The target is an integrating conjugative element protein from Pseudoalteromonas, or possibly one domain of it. The binder is a minibinder of 73 residues.

Target sequence: MATVGKTKPAEEYYTNLSFRDSKVDAEKASKLLKEARNSISREMFFPLVPSNMQPGVMKGFKFKETKRVQPFAVVGTDPLSIKWLRFRFDKLAELNAPIYVVEAESFQQLQAFSSEFSGLKFVPSSGDGIGKELKVGAYPFLVTSTGVWQ

Starting binder: QKKLSIKEIYRLLFLYFFPGLRSKNGFFMPEAEAELREIFKENGISEEAADEIIEDFLENSDEYIEEFLSLFQ

Computed backbone of the complex, before any changes:
């Protein structure tokens, strides 16, 4: 029986997930995800390119109800995000707010970008999900339990 | 119809479920989850497979999130 990956490229695992039979494919996919954890590297999360947000000015707004969320920020590696981080540095550090970076070409670029902001925690994240959830088309911004703020 | 590699599925789970979708006590983001499910659907992953993938991630989220954070210090 031929097996997946008998001749693998050095940089990538090939898996031919067929999803026609949804029950069998669901169990197979879950098992393969657990196995893939051993090959996860930080480089596979880059580039980050949001399709529904861009750097820009935005107006803050309150949520209708307070949400159970620890504060976090959303930024890119653009000049506006840099100026905003400098402006908000003390507040972000006081809140212990992780900084989710939604635009970056590589881990090395992220690392260079973050080096100015010692004391803040930078984490790659998708801009497409959070932008759609909050109905926000621009970053940077801060999310708290009470709303979204620039 | 395109098929996602297992690494691409893992990447999507982390990028969409972090910062707020990933835990029992986290911020629930149903529209971000719906977007992720649409990406799975567009790439040939059945709704049932998506349910299993997402449920496994959420059930084990503390372990997955700690591993993820360790990649970026």
């Amino acid at each position: 029986m031929a097996t997946v990956g008998k001749t693998k490229p050095a940089e990538e695992y090939y898996t031919n997930l067929s999803f026609r039979d949804s029950k069998v494919d669901a169990e197979k996919a879950s098992k393969l995800l657990k196995e893939a954890r051993n090959s996860i590297s930080r480089e596979m999360f880059f580039p980050l390119v949001p399709s529904n947000m861009q750097p820009g000015v935005m107006k803050g707004f309150k949520f209708k109800e307070t949400k159970r969320v620890q504060p976090f920020a959303v930024v890119g590696t653009d000049p506006l995000s840099i100026k905003w981080l400098r402006f908000r540095f003390d507040k972000l550090a006081e809140l212990n707010a992780p900084i989710y970076v939604v635009e970056a070409e590589s881990f090395q670029q992220l690392q260079a970008f973050s080096s100015e902001f010692s004391g803040l925690k930078f984490v790659p994240s998708s801009g497409d999900g959070i932008g759609k959830e909050l109905k926000v088309g621009a970053y940077p911004f801060l999310v708290t339990s009470t709303g979204v703020w620039q | 119809q395109k098929k996602l590699s297992i690494k691409e599925i893992y990447r999507l789970l982390f990028l969409y479920f972090f910062p707020g979708l990933r835990s029992k006590n986290g911020f629930f983001m149903p529209e971000a989850e719906a977007e992720l499910r649409e990406i799975f659907k567009e790439n040939g992953i059945s709704e049932e497979a998506a349910d299993e993938i997402i449920e496994d991630f959420l059930e084990n989220s503390d372990e997955y999130i700690e591993e993820f954070l360790s990649l970026f210090q």

The site spans a helical stretch of the target from S22 to F45, strand residues including Y100 and V123, and the loop and helix from S125 to E133. All structures and outcomes here come from computation, not from experiment. Each trial makes one edit to the incumbent, the best design so far.

Trial 1. What does L to Y at position 13, in the binder's first helix, do?

Result: The modelled interaction gets much weaker. Leucine rests against target L33, whereas the tyrosine variant cannot be placed reliably. A larger ring with a polar tip may not fit this hydrophobic contact.

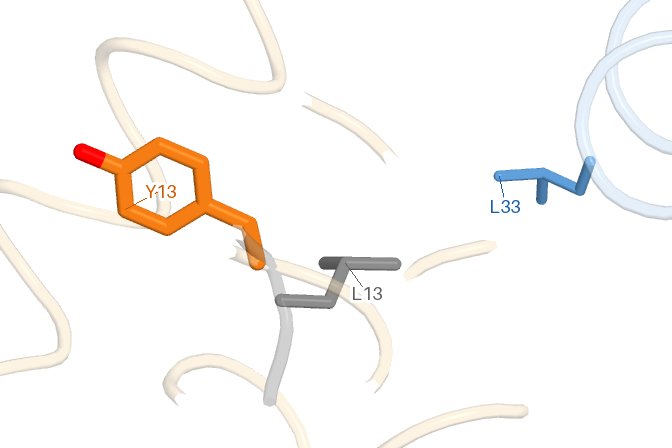
L to Y at position 13 beside target L33, with the old side chain gray, the new one orange and target residues blue. Each close-up shows one of several predicted models, with close polar atoms joined by dashes; the text follows the consensus of the predictions, so the two can differ.

Trial 2. How does E to K at position 31, in the second helix, fare?

Result: Predicted binding is essentially unchanged. A salt bridge to target K135 gives way to neighboring positive charges, while the backbone hydrogen bond to target E133 survives. The salt bridge appears dispensable.

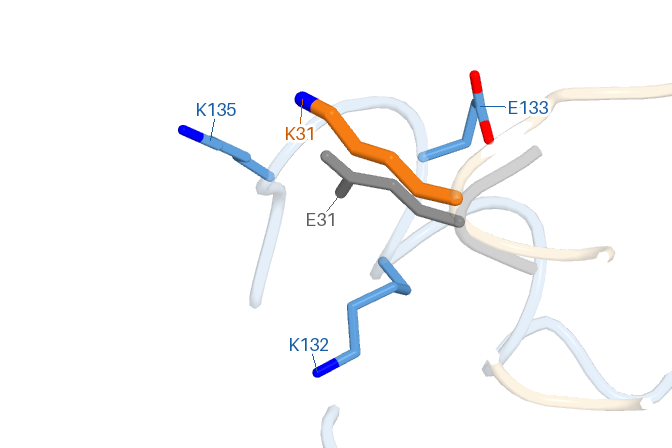
E to K at position 31, with target K132, E133 and K135.

Trial 3. What follows from K to P at position 3, in the N-terminal loop?

Result: There is no clear predicted gain or loss. Lysine has no lasting contact with the target. Proline reaches target S18 and R20, but these peripheral contacts seem to add little.

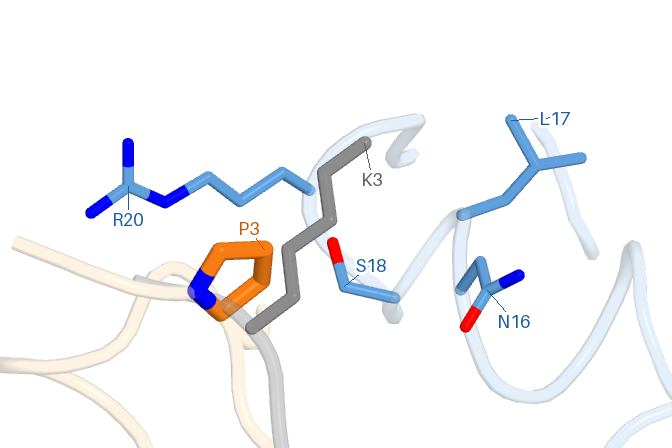
K to P at position 3, with target N16, L17, S18 and R20.

Trial 4. What is the effect of R to F at position 11, in the first helix?

Result: A large loss is predicted. Arginine lies along target M44 and F45 and hydrogen-bonds to the backbone of M44 and P47. Phenylalanine cannot donate such bonds, which may be why no dependable binding arrangement emerges.

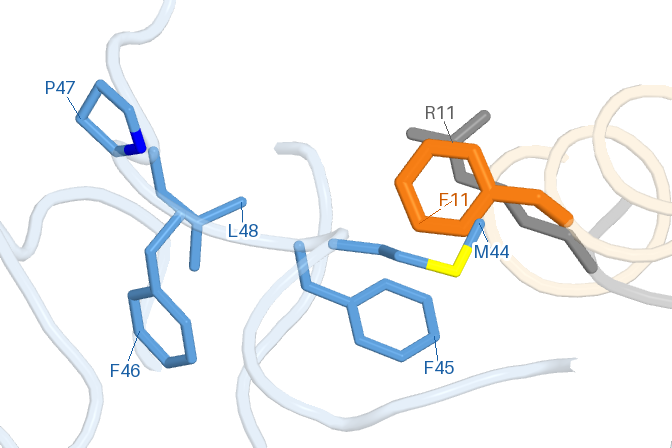
R to F at position 11, with target M44, F45 and P47.

Trial 5. Does I to M at position 9, in the same helix, matter?

Result: The modelled interaction stays about level. Isoleucine touches target L33, and methionine finds no consistent partner, so this particular contact seems to carry little weight.

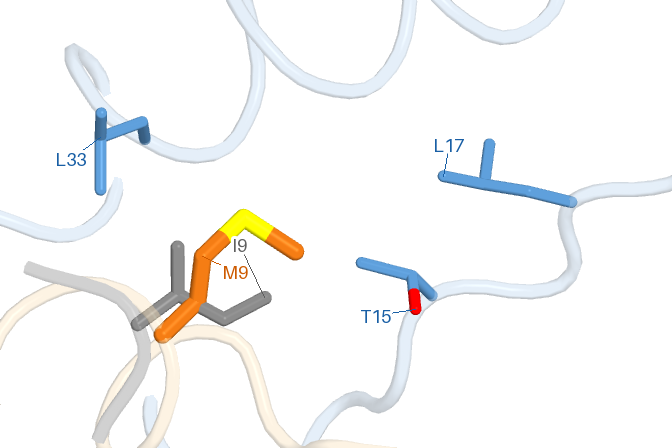
I to M at position 9, with target T15, L17 and L33.

Trial 6. What about K to N at position 3, in the N-terminal loop?

Result: Predicted binding again holds steady. Asparagine only grazes target T15 and N16. With lysine, proline and asparagine performing alike, the position looks tolerant, and the starting design remains the incumbent.

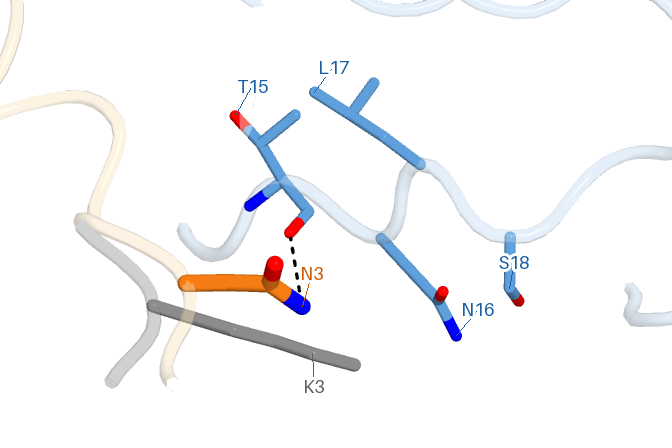
K to N at position 3, with target T15 and N16.

Trial 7. What happens with L to V at position 15, in the first helix?

Result: The edit is predicted to impair binding. Leucine nestles among target F45, L48 and P124, and its backbone hydrogen-bonds to target S125 and S126. With valine, the binder's placement becomes uncertain. Shorter and branched next to the backbone, valine probably fills this space less well.

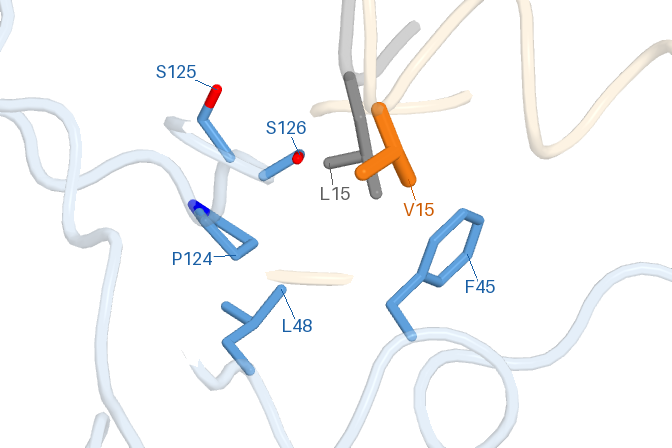
L to V at position 15, with target F45, L48, P124, S125 and S126.

Trial 8. How does the design respond to F to K at position 68, in the third helix?

Result: The modelled interaction gets stronger, and this variant becomes the incumbent. Phenylalanine contacts target F45, V123 and P124. Lysine keeps V123, reaches Y100 and hydrogen-bonds to S125. A long chain with a polar tip seems to suit this partly polar surface, although contacts also change elsewhere.

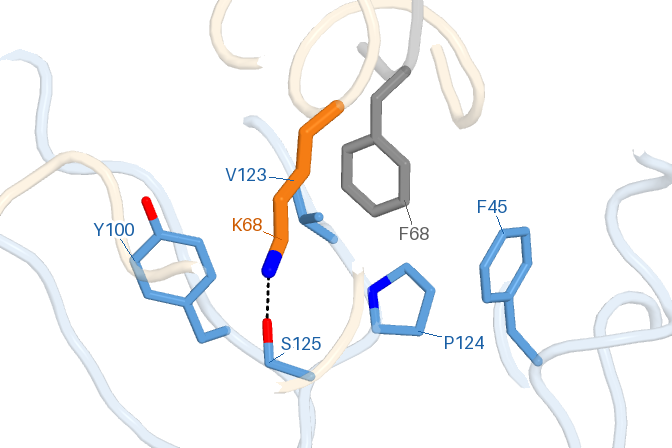
F to K at position 68, with target F45, Y100, V123, P124 and S125.

Trial 9. What comes of D to P at position 56, within the third helix?

Result: This variant is expected to be a far weaker binder. In the incumbent, aspartate touches target S30; with proline, no trustworthy complex is found. Proline lacks a backbone amide hydrogen and probably disrupts the helix.

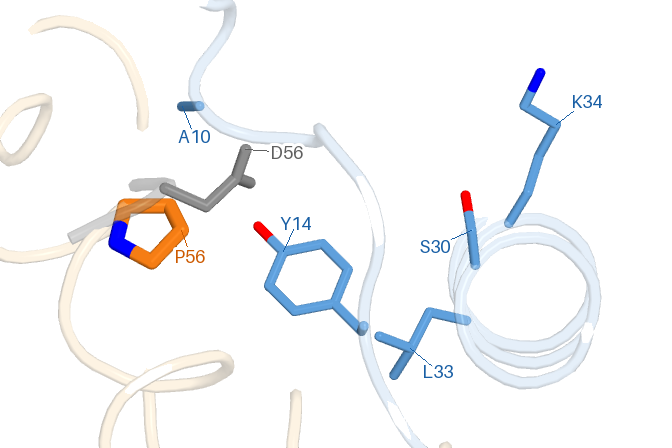
D to P at position 56, with target S30, L33 and K34.

Trial 10. What does E to S at position 67, also in the third helix, change?

Result: Predicted binding falls sharply. Glutamate forms a salt bridge with target R37, while the short, neutral serine engages nothing consistently. The binder repositions, and its Y10 loses R37 too, suggesting that the charge pair helps hold it in place.

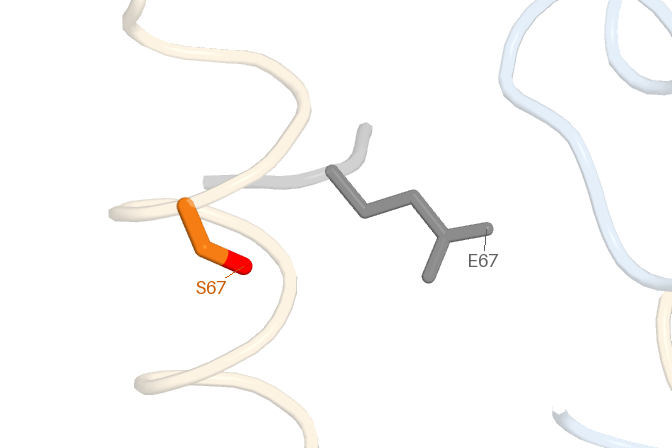
E to S at position 67, with the old binder overlaid on the new pose and no target residue near enough to draw.

Trial 11. How does I to E at position 45, in the loop before the third helix, turn out?

Result: The outcome is a large predicted loss. Isoleucine has no persistent target contact, yet the glutamate variant cannot be positioned with confidence. Interface contacts do not explain this; the charge may disturb the binder's own fold.

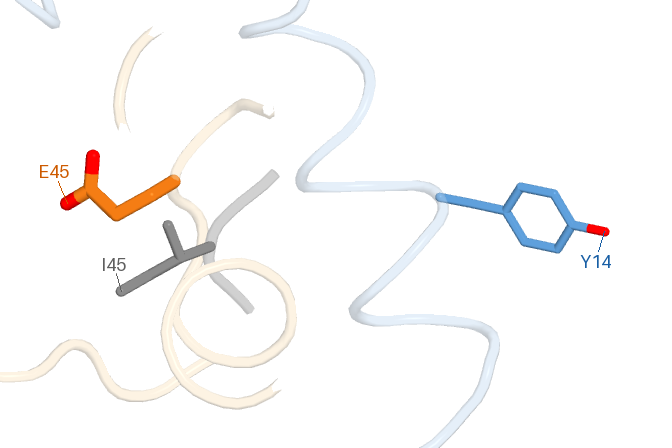
I to E at position 45, with target Y14.

Trial 12. What does D to Y at position 56, in the third helix, bring?

Result: The edit is predicted to improve binding and joins K68 in the incumbent. Tyrosine keeps aspartate's contact with target S30 and extends to target L33. Its ring probably covers more hydrophobic surface while, unlike proline, leaving the helix intact.

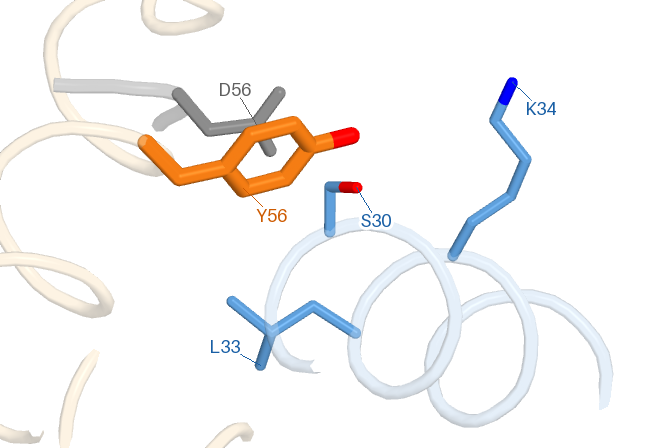
D to Y at position 56, with target S30, L33 and K34.

Trial 13. What is the outcome of Y to F at position 10, in the first helix?

Result: The modelled interaction weakens greatly. Phenylalanine retains target L33, R37 and I40 but loses A36, and the binder settles differently. Only a hydroxyl is removed, so that group appears important, though no hydrogen bond from it is seen to explain why.

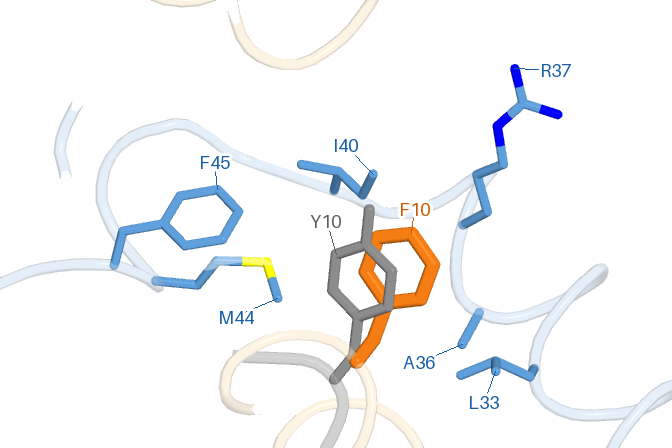
Y to F at position 10, with target L33, A36, R37 and I40.

Trial 14. How does I to G at position 6, early in the first helix, compare?

Result: The variant is expected to be a stronger binder and takes over as the incumbent. Isoleucine presses against target L32, L33 and A36, whereas glycine merely brushes L32 and A36. Elsewhere, binder P19 regains contact with target Y100. Removing bulk may let the binder seat better, but the contacts alone do not establish this.

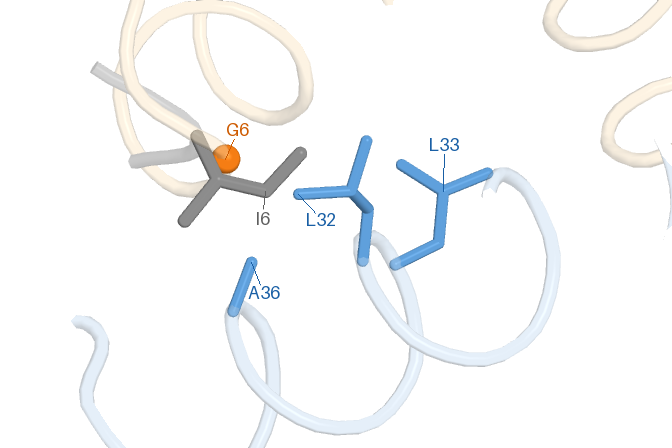
I to G at position 6, with target L32, L33 and A36.

Trial 15. What results from E to D at position 35, in the second helix?

Result: The prediction hardly moves, and the incumbent stays. Both acids form a salt bridge with target K132, whose flexible side chain presumably accommodates the shorter partner.

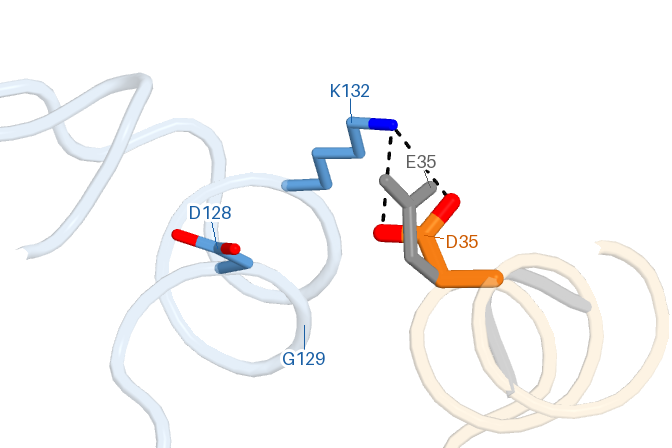
E to D at position 35, with target D128, G129 and K132.

Trial 16. What does Y to F at position 64, in the third helix, do?

Result: Modelled binding is much the same, so tyrosine stays. Either ring lies against target R37. Unlike at binder position 10, the hydroxyl here seems unnecessary.

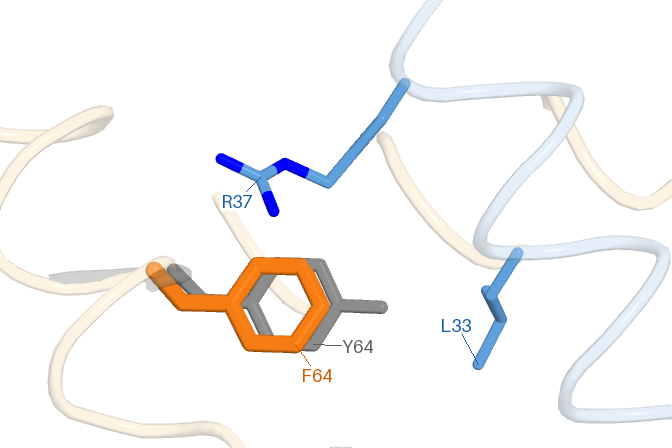
Y to F at position 64, with target L33 and R37.

Trial 17. What happens with F to L at position 14, in the first helix?

Result: The edit is predicted to impair binding severely. Phenylalanine spans target F45 and V123, but leucine reaches only F45. The binder moves, its L15 losing target P124 and its K68 losing target Y100. The ring's breadth is probably needed to bridge this patch.

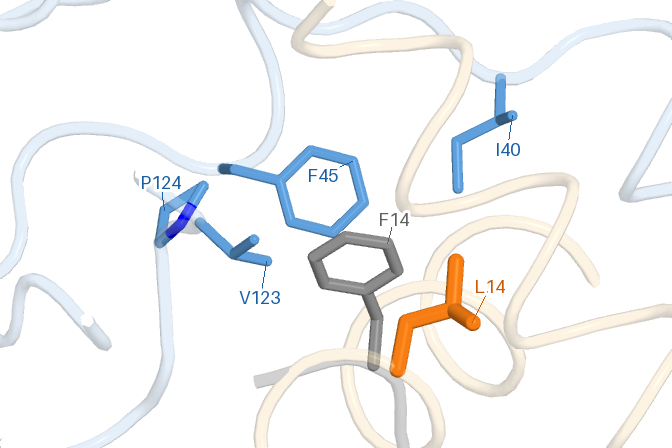
F to L at position 14, with target F45, V123 and P124.

Trial 18. How does L to V at position 71, in the C-terminal loop, fare?

Result: The modelled interaction becomes far weaker. Leucine sits against target I40, R42 and F45, with a backbone hydrogen bond to R42. In a rearranged complex, valine instead meets target F107, L110 and Q111 and bonds to the backbone of F122. These new contacts apparently cannot replace the original ones.

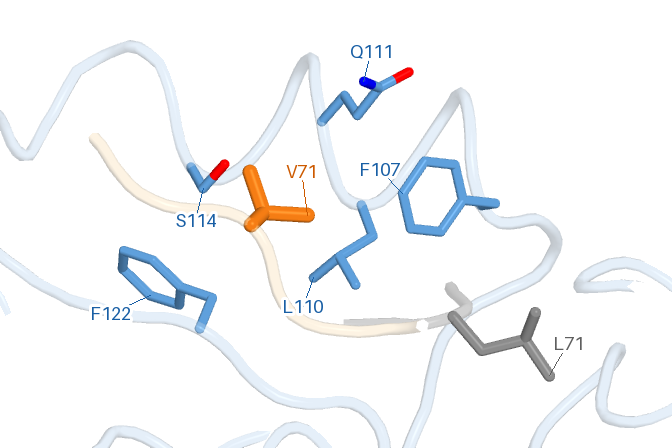
L to V at position 71, with the old binder overlaid on the new pose and target F107, L110, Q111 and F122 shown.

The best design overall carries F to K at position 68, D to Y at position 56 and I to G at position 6. Its interface is modelled with confidence, and it is predicted to bind much more strongly than the starting design.

Final binder: QKKLSGKEIYRLLFLYFFPGLRSKNGFFMPEAEAELREIFKENGISEEAADEIIEYFLENSDEYIEEKLSLFQ

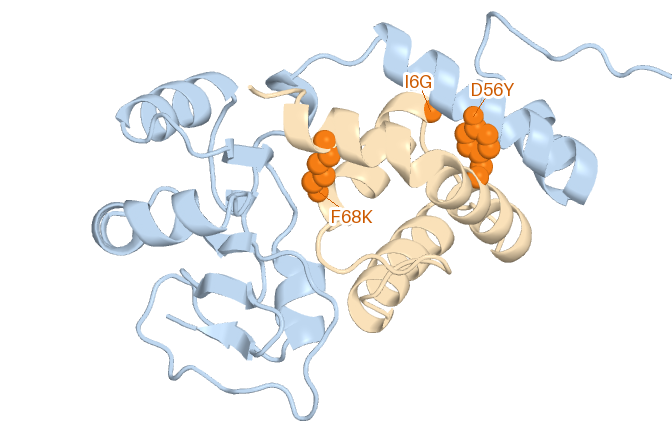
The final complex, with the target pale blue, the binder pale orange and side chains that differ from the start as orange spheres.

For this target, the predictions favor a hydrophobic center built on the binder's first helix: tyrosine at 10 and leucine at 13 against target L33, and phenylalanine at 14 and leucine at 15 around target F45, which binder L71 also contacts. They favor polar anchors alongside it: arginine at 11 for the backbone of target M44, glutamate at 67 for target R37, and lysine at 68 for target S125. Tyrosine is preferred at 56, facing target S30 and L33, and glycine over isoleucine at 6.

Binder positions 3, 9, 31, 35 and 64 tolerate the substitutions tried. The predictions argue against shrinking 14, 15 or 71, enlarging 13 to tyrosine, stripping the polar groups from 10, 11 or 67, placing proline at 56, or putting an acid at 45.